Q: The target is a DUF930 domain-containing protein from Hyphomicrobiales: MPHISAAPATLLLALVALSAGGLTAAQARSADDQMMRLEPSERIEQVCNTRAMGEVQRGQKGMHPDELVAYAYRDPVVKGAKINAPGAAVRSGGTWYHMAYECETAHEGLDVTRFHYTLGAAIPTSEWGAHYLVGQ

The starting binder is this nanobody, with both chains numbered sequentially: QVQLVESGGGMVQPGGSLRLSCAASGFIFFNKAMSWVRRAPGKGPEWVSDINGDGVRTWYADSVKGRFTISRDNAKNTLYLQMNSLKPEDTALYYCARAVRRGLEGLSNWGQGTQVTVSS

This is the structural model for those sequences.
Amino acid sequence: MPHISAAPATLLLALVALSAGGLTAAQARSADDQMMRLEPSERIEQVCNTRAMGEVQRGQKGMHPDELVAYAYRDPVVKGAKINAPGAAVRSGGTWYHMAYECETAHEGLDVTRFHYTLGAAIPTSEWGAHYLVGQ
Amino acid sequence: QVQLVESGGGMVQPGGSLRLSCAASGFIFFNKAMSWVRRAPGKGPEWVSDINGDGVRTWYADSVKGRFTISRDNAKNTLYLQMNSLKPEDTALYYCARAVRRGLEGLSNWGQGTQVTVSS
């Protein structure tokens, strides 16, 4: 029987798995170590992006987010342990959608304590290049 | 902290080649678009080339198209610029930067730069 890591694609697993169950203790420690190597504002953004994709999947029938860019249309604002990302974009099923989110964190940005979002319209493919949005 | 450190500059005769490197740390490199920008003596910044996060899409300024090649090694967190058929007008301080949106206004976290000098 092949040893199938519980890790999905490297990027998605590392970012999504920080907020989800199903990780081994060793995988959780490795994910925390990777996150702690980031600058604090980068860490807050990444943990909040992971939570954002999970919330969209839970709240939006048929959505399976696999990538999120917090700064696609506007830079997020990080103040202390909070991030406001009014110009984000999230990809599901090969389509990018406008998104805005607000996220509060604790424990040096490793844990999300409050999250709120709105999901917007699909982004026309003609706009993706200017925002470095990549199809599948 | 976010760091970008350029290297590989030097002096070369017209027609020569150089390969620039940019070592990145402090952020998740593989999903960020990256850019090379240059500043000739006494001039403002001039955009040279962009590459998207997975390296599949690249963009070049007309002045370097066909001569320069941008690439990246995401396993090594390193951005490259291969510069061939160098001309005196390519003399500049070359910087790498994170590209959050297209255009010079979309660049952040510039490195300190590496000098390229092309002269006889």

A: All structures and shifts in binding described here are computed predictions, not measurements.

Q: The first mutant is F30S+N31Q, in CDR1. Binder F30 has no lasting contact with the target, and N31 only grazes target E67 and Y71. What happens?

A: It is expected to be a stronger binder and becomes the template for further changes. The pose shifts, and Q31 hydrogen-bonds to target Q46, while S30 finds no steady partner. Glutamine's longer reach may help, but the two changes cannot be credited separately.

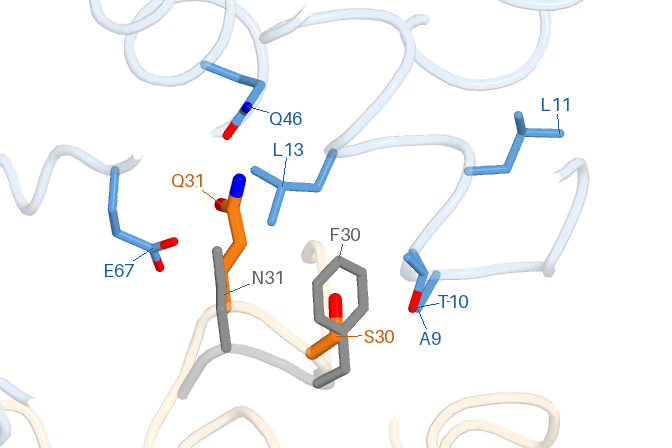
F30S+N31Q with target Q46 and E67, showing old side chains in gray, new ones in orange and target residues in blue. The close-ups each come from a single predicted structure, whose polar contacts are dashed; the description keeps to bonds found in a majority of the models.

Q: What about W59N? This CDR2 tryptophan rests against target Y132.

A: A much stronger binder is expected, so this is the new template. N59 makes no stable contact, but the nanobody repositions. Its V2 meets target E39, its R102 hydrogen-bonds to the backbone of target G129, and its N52 leaves target V134. Removing the bulky ring may let the rest of the interface settle better.

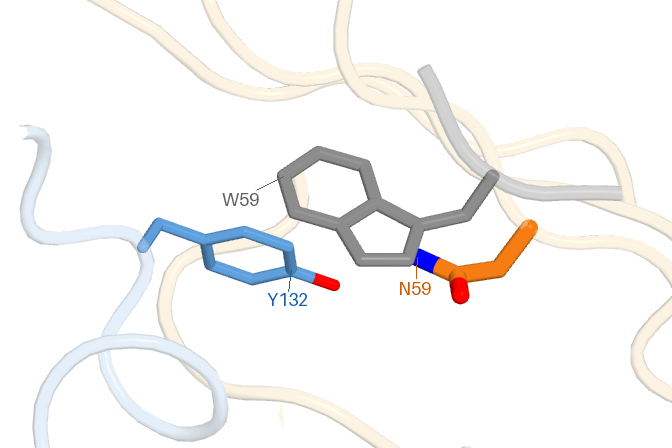
W59N with target Y132.

Q: In CDR1, K32 forms a salt bridge with target E42 and leans on target Y71. How does K32Y fare?

A: This mutant is expected to be a stronger binder and is carried forward. Y32 hydrogen-bonds to E42 and still lies against Y71, though binder V2 loses target E39. Aromatic packing may more than repay the lost charge pair.

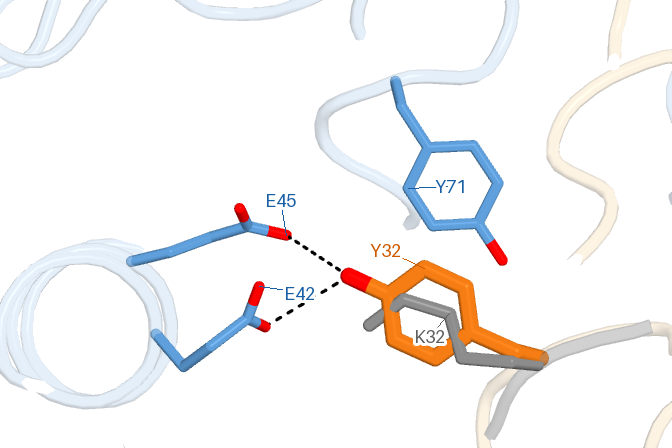
K32Y with target E42, E45 and Y71.

Q: R101, in CDR3, hydrogen-bonds to the target's Y71 backbone, packs against its A72 and Y73, and forms a salt bridge with its D75. What does R101M do?

A: It is expected to be a far weaker binder, and the template stays. No reliable pose emerges, so its contacts are unknown. Methionine is long but lacks arginine's charge and side-chain hydrogen-bond donors, which this target loop probably needs.

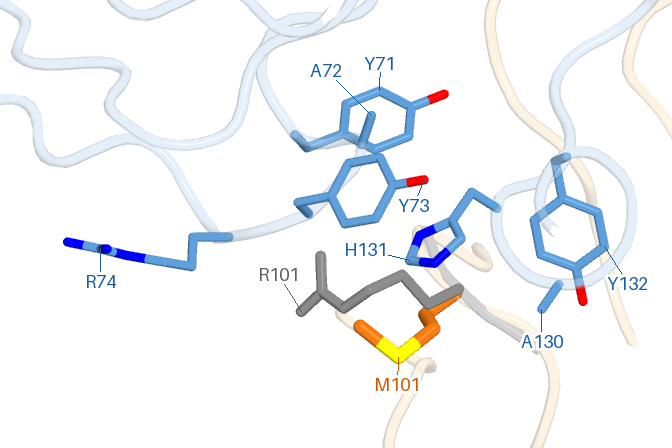
R101M laid onto the template's pose, with target Y71 to R74 and A130 to Y132.

Q: Its neighbor V100 sits against target Y71. And V100N?

A: That is expected to be a comparable binder, so valine remains. In a shifted pose, N100 keeps the Y71 contact and hydrogen-bonds to target D75. The new bond may only offset the cost of taking an amide out of water.

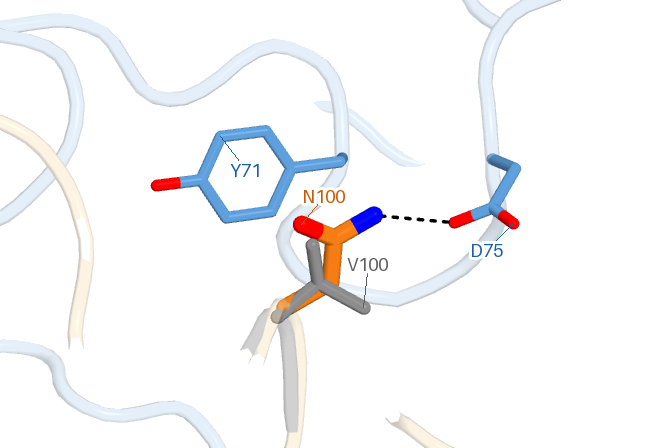
V100N with target Y71 and D75.

Q: What of F27V in CDR1, where phenylalanine lies against target E42?

A: Here a much weaker binder is expected, and F27 is retained. V27 only brushes target L38 and E42, and a backbone hydrogen bond between binder Q31 and target Y71 disappears. The large ring probably both fills space and supports the shape of CDR1.

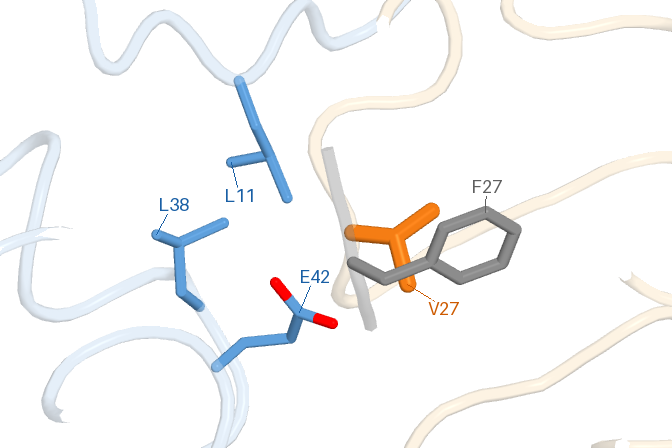
F27V with target L11, L38 and E42.

Q: Binder Y32 hydrogen-bonds to target E42, and both it and binder V100 touch target Y71. How does Y32Q+V100R compare?

A: The pair is expected to make a stronger binder, and it becomes the template. Q32 hydrogen-bonds to Y71, while R100 packs against Y71 and forms salt bridges with target E42 and D75. Binder Q31 loses its backbone bond with Y71. A long, positive side chain plausibly suits this acidic patch, though either change could account for the gain.

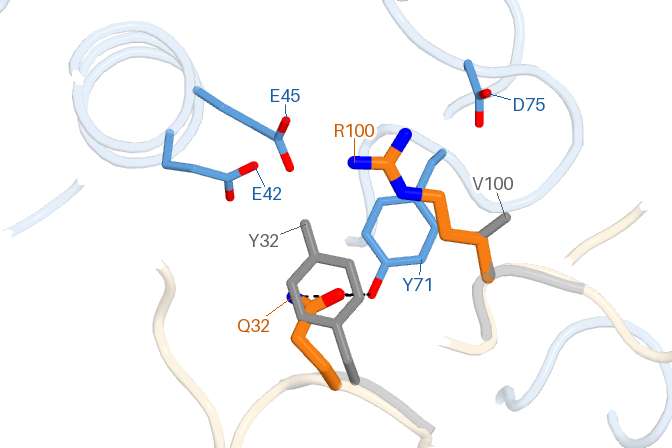
Y32Q+V100R with target E42, E45, Y71 and D75.

Q: Consider Q31N+R101G. Binder Q31 hydrogen-bonds to target Q46, and R101 engages the target loop from Y71 to D75.

A: This mutant is expected to be a far weaker binder, and neither change is kept. It cannot be placed on the target with confidence. Glycine removes the entire arginine side chain and may loosen CDR3. Given R101M, that is the likelier cause, although this pair alone cannot show it.

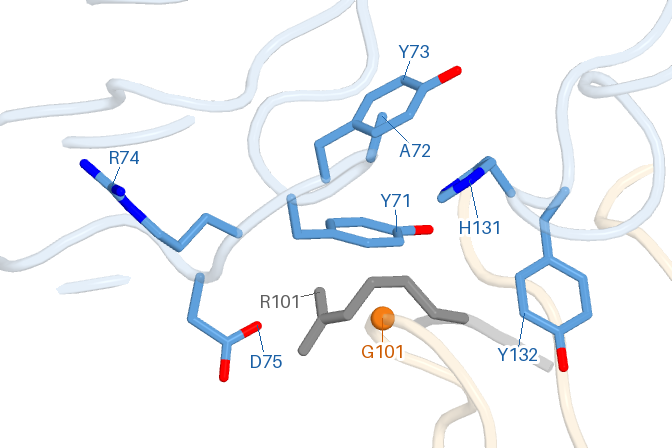
R101G with target Y71 to D75, H131 and Y132.

Q: What about R57H+R100L? R57, in CDR2, has no consistent target contact, while R100 bridges target E42 and D75 and lies on target Y71.

A: An about equally strong binder is expected, leaving the template unchanged. The pose moves, H57 touches target V134, and L100 keeps the Y71 packing without the salt bridges. Either packing supplies much of what position 100 offers, or H57 compensates for the lost charge pairs.

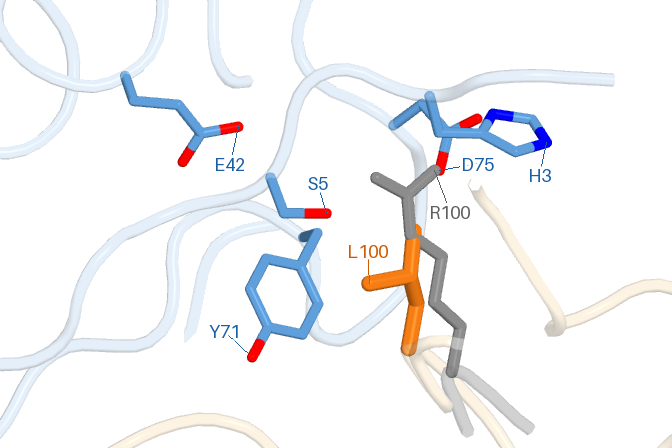
R100L with target E42, Y71 and D75.

Q: And Q31N alone, shortening the side chain that bonds to target Q46?

A: It is expected to be neither a stronger nor a weaker binder to any clear degree, so Q31 stays. N31 loses the bond and just skims target Y71. That bond therefore seems dispensable, which points to R101G as the damaging half of Q31N+R101G.

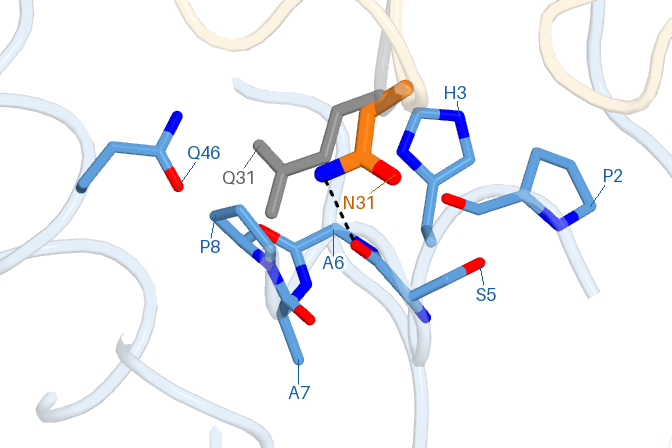
Q31N with target Q46 and N-terminal residues including P2 and H3.

Q: In CDR3, R98 forms a salt bridge with target E42, and A99 nestles against target Y132. What follows from R98K+A99L?

A: The result is expected to be a much weaker binder and is set aside. K98 and L99 keep those same contacts, but binder R100 loses its bridge to E42, and binder Q31 its bond to target Q46. Leucine may crowd the loop, or lysine may hold E42 differently. The two effects cannot be separated.

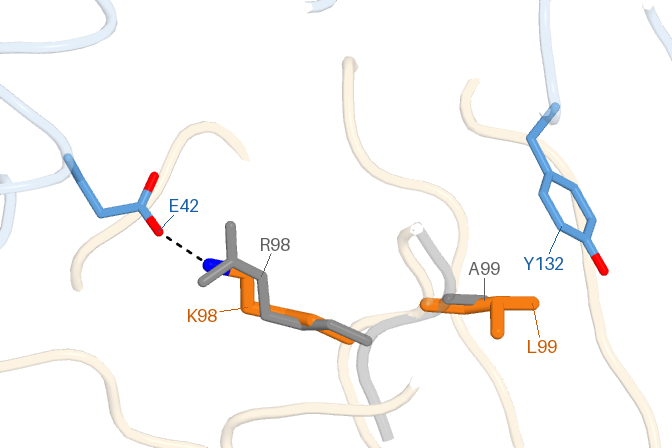
R98K+A99L with target E42 and Y132.

Q: How about R100S, replacing the arginine that reaches target E42, Y71 and D75?

A: A far weaker binder is expected, so the template keeps R100. Serine still touches Y71, but the salt bridges vanish, the pose shifts, and binder R102 loses its bond to the backbone of target G129. Valine, asparagine and leucine also lack charge, and they were tolerated in other backgrounds, so serine may fall short by offering neither charge nor enough bulk.

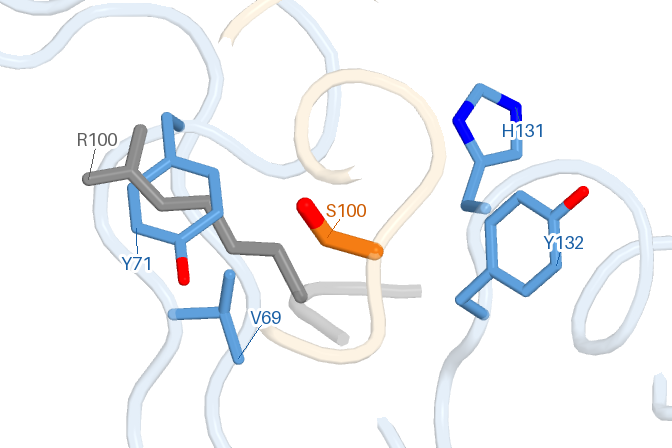
R100S, with the old binder laid onto the new pose, beside target V69, Y71, H131 and Y132.

Q: I28, in CDR1, rests on target L38 and Q46. What does I28V give?

A: It is expected to be a similar binder and is not adopted. V28 touches the same residues despite a shift in pose, so isoleucine's extra carbon appears to add little.

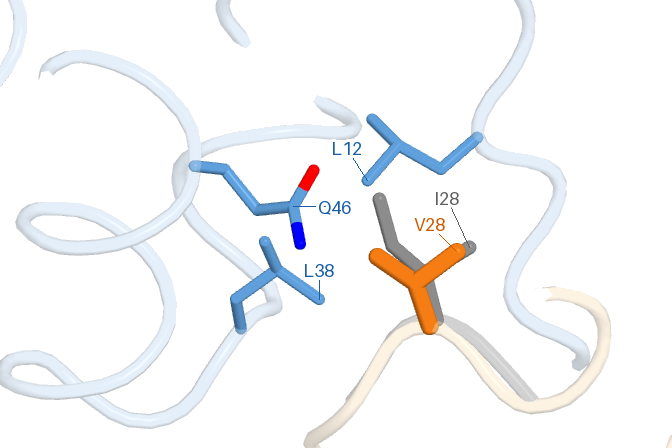
I28V, with the old binder laid onto the new pose, beside target L12, L38 and Q46.

Q: Binder G26, in CDR1, shares a backbone-to-backbone hydrogen bond with target E39, and A99 contacts target Y132. What about G26F+A99P?

A: This mutant is expected to be a much weaker binder, and the template stands. F26 loses the backbone bond and only grazes target R37, L38, E39 and E42, while P99 still meets Y132. Binder V2 gains contact with E42, but binder R100 loses its salt bridge there. Removing a flexible glycine or introducing a rigid proline could distort either loop, and neither change is isolated.

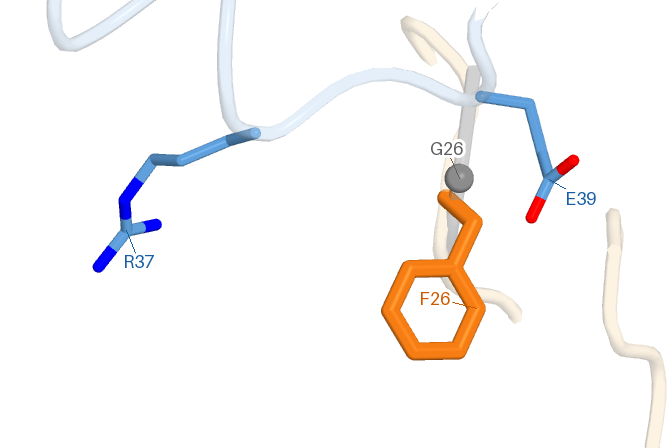
G26F with target R37 and E39.

Q: And I28F, putting a ring where isoleucine meets target L38 and Q46?

A: A binder of much the same strength is expected, so I28 remains. F28 packs against the same residues, suggesting that this spot accepts hydrophobic side chains of several sizes.

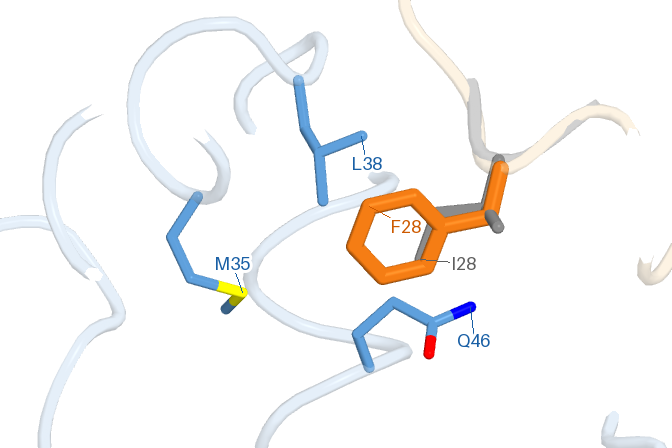
I28F with target M35, L38 and Q46.

Q: Which design comes out best overall?

A: The template carrying F30S+N31Q+K32Q+W59N+V100R. It is expected to be a far stronger binder than the start, and its interface is predicted with confidence.

Its sequence is: QVQLVESGGGMVQPGGSLRLSCAASGFIFSQQAMSWVRRAPGKGPEWVSDINGDGVRTNYADSVKGRFTISRDNAKNTLYLQMNSLKPEDTALYYCARARRRGLEGLSNWGQGTQVTVSS

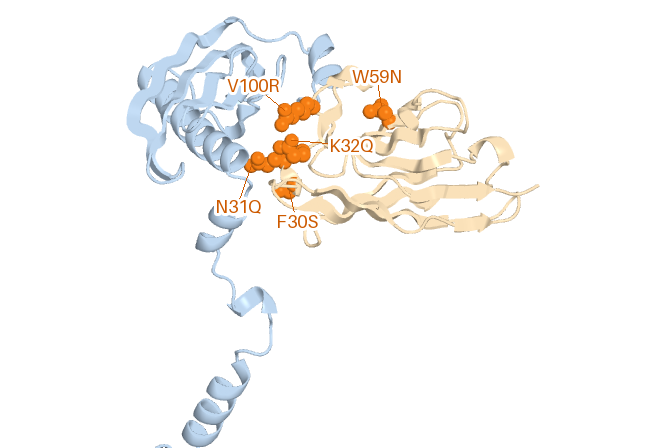
The whole final complex, with the target pale blue, the binder pale orange and side chains that differ from the start as orange spheres.

Q: What does this target want from a binder?

A: The predictions favor an arginine-rich CDR3 facing target E42 and the loop from Y71 to D75. Binder R101 has the clearest support, combining charge, packing and a hydrogen bond to the target backbone. At position 100 they favor arginine, which covers target Y71 and reaches both acids, though leucine does about as well alongside R57H. Binder R98 also pairs with E42, and R102 bonds to the backbone of target G129 and A130. Target Y132 is held by the binder's small A33 and A99 and its hydrogen-bonding D50.

In CDR1, the predictions favor a large ring at 27, and the best design keeps G26 against the backbone of target E39 and Q32 bonded to target Y71. Position 28 accepts valine, isoleucine or phenylalanine, and 31 accepts either amide.

They disfavor tryptophan at binder position 59, valine at 27, serine at 100 and the loss of arginine at 101, along with the combinations R98K+A99L and G26F+A99P.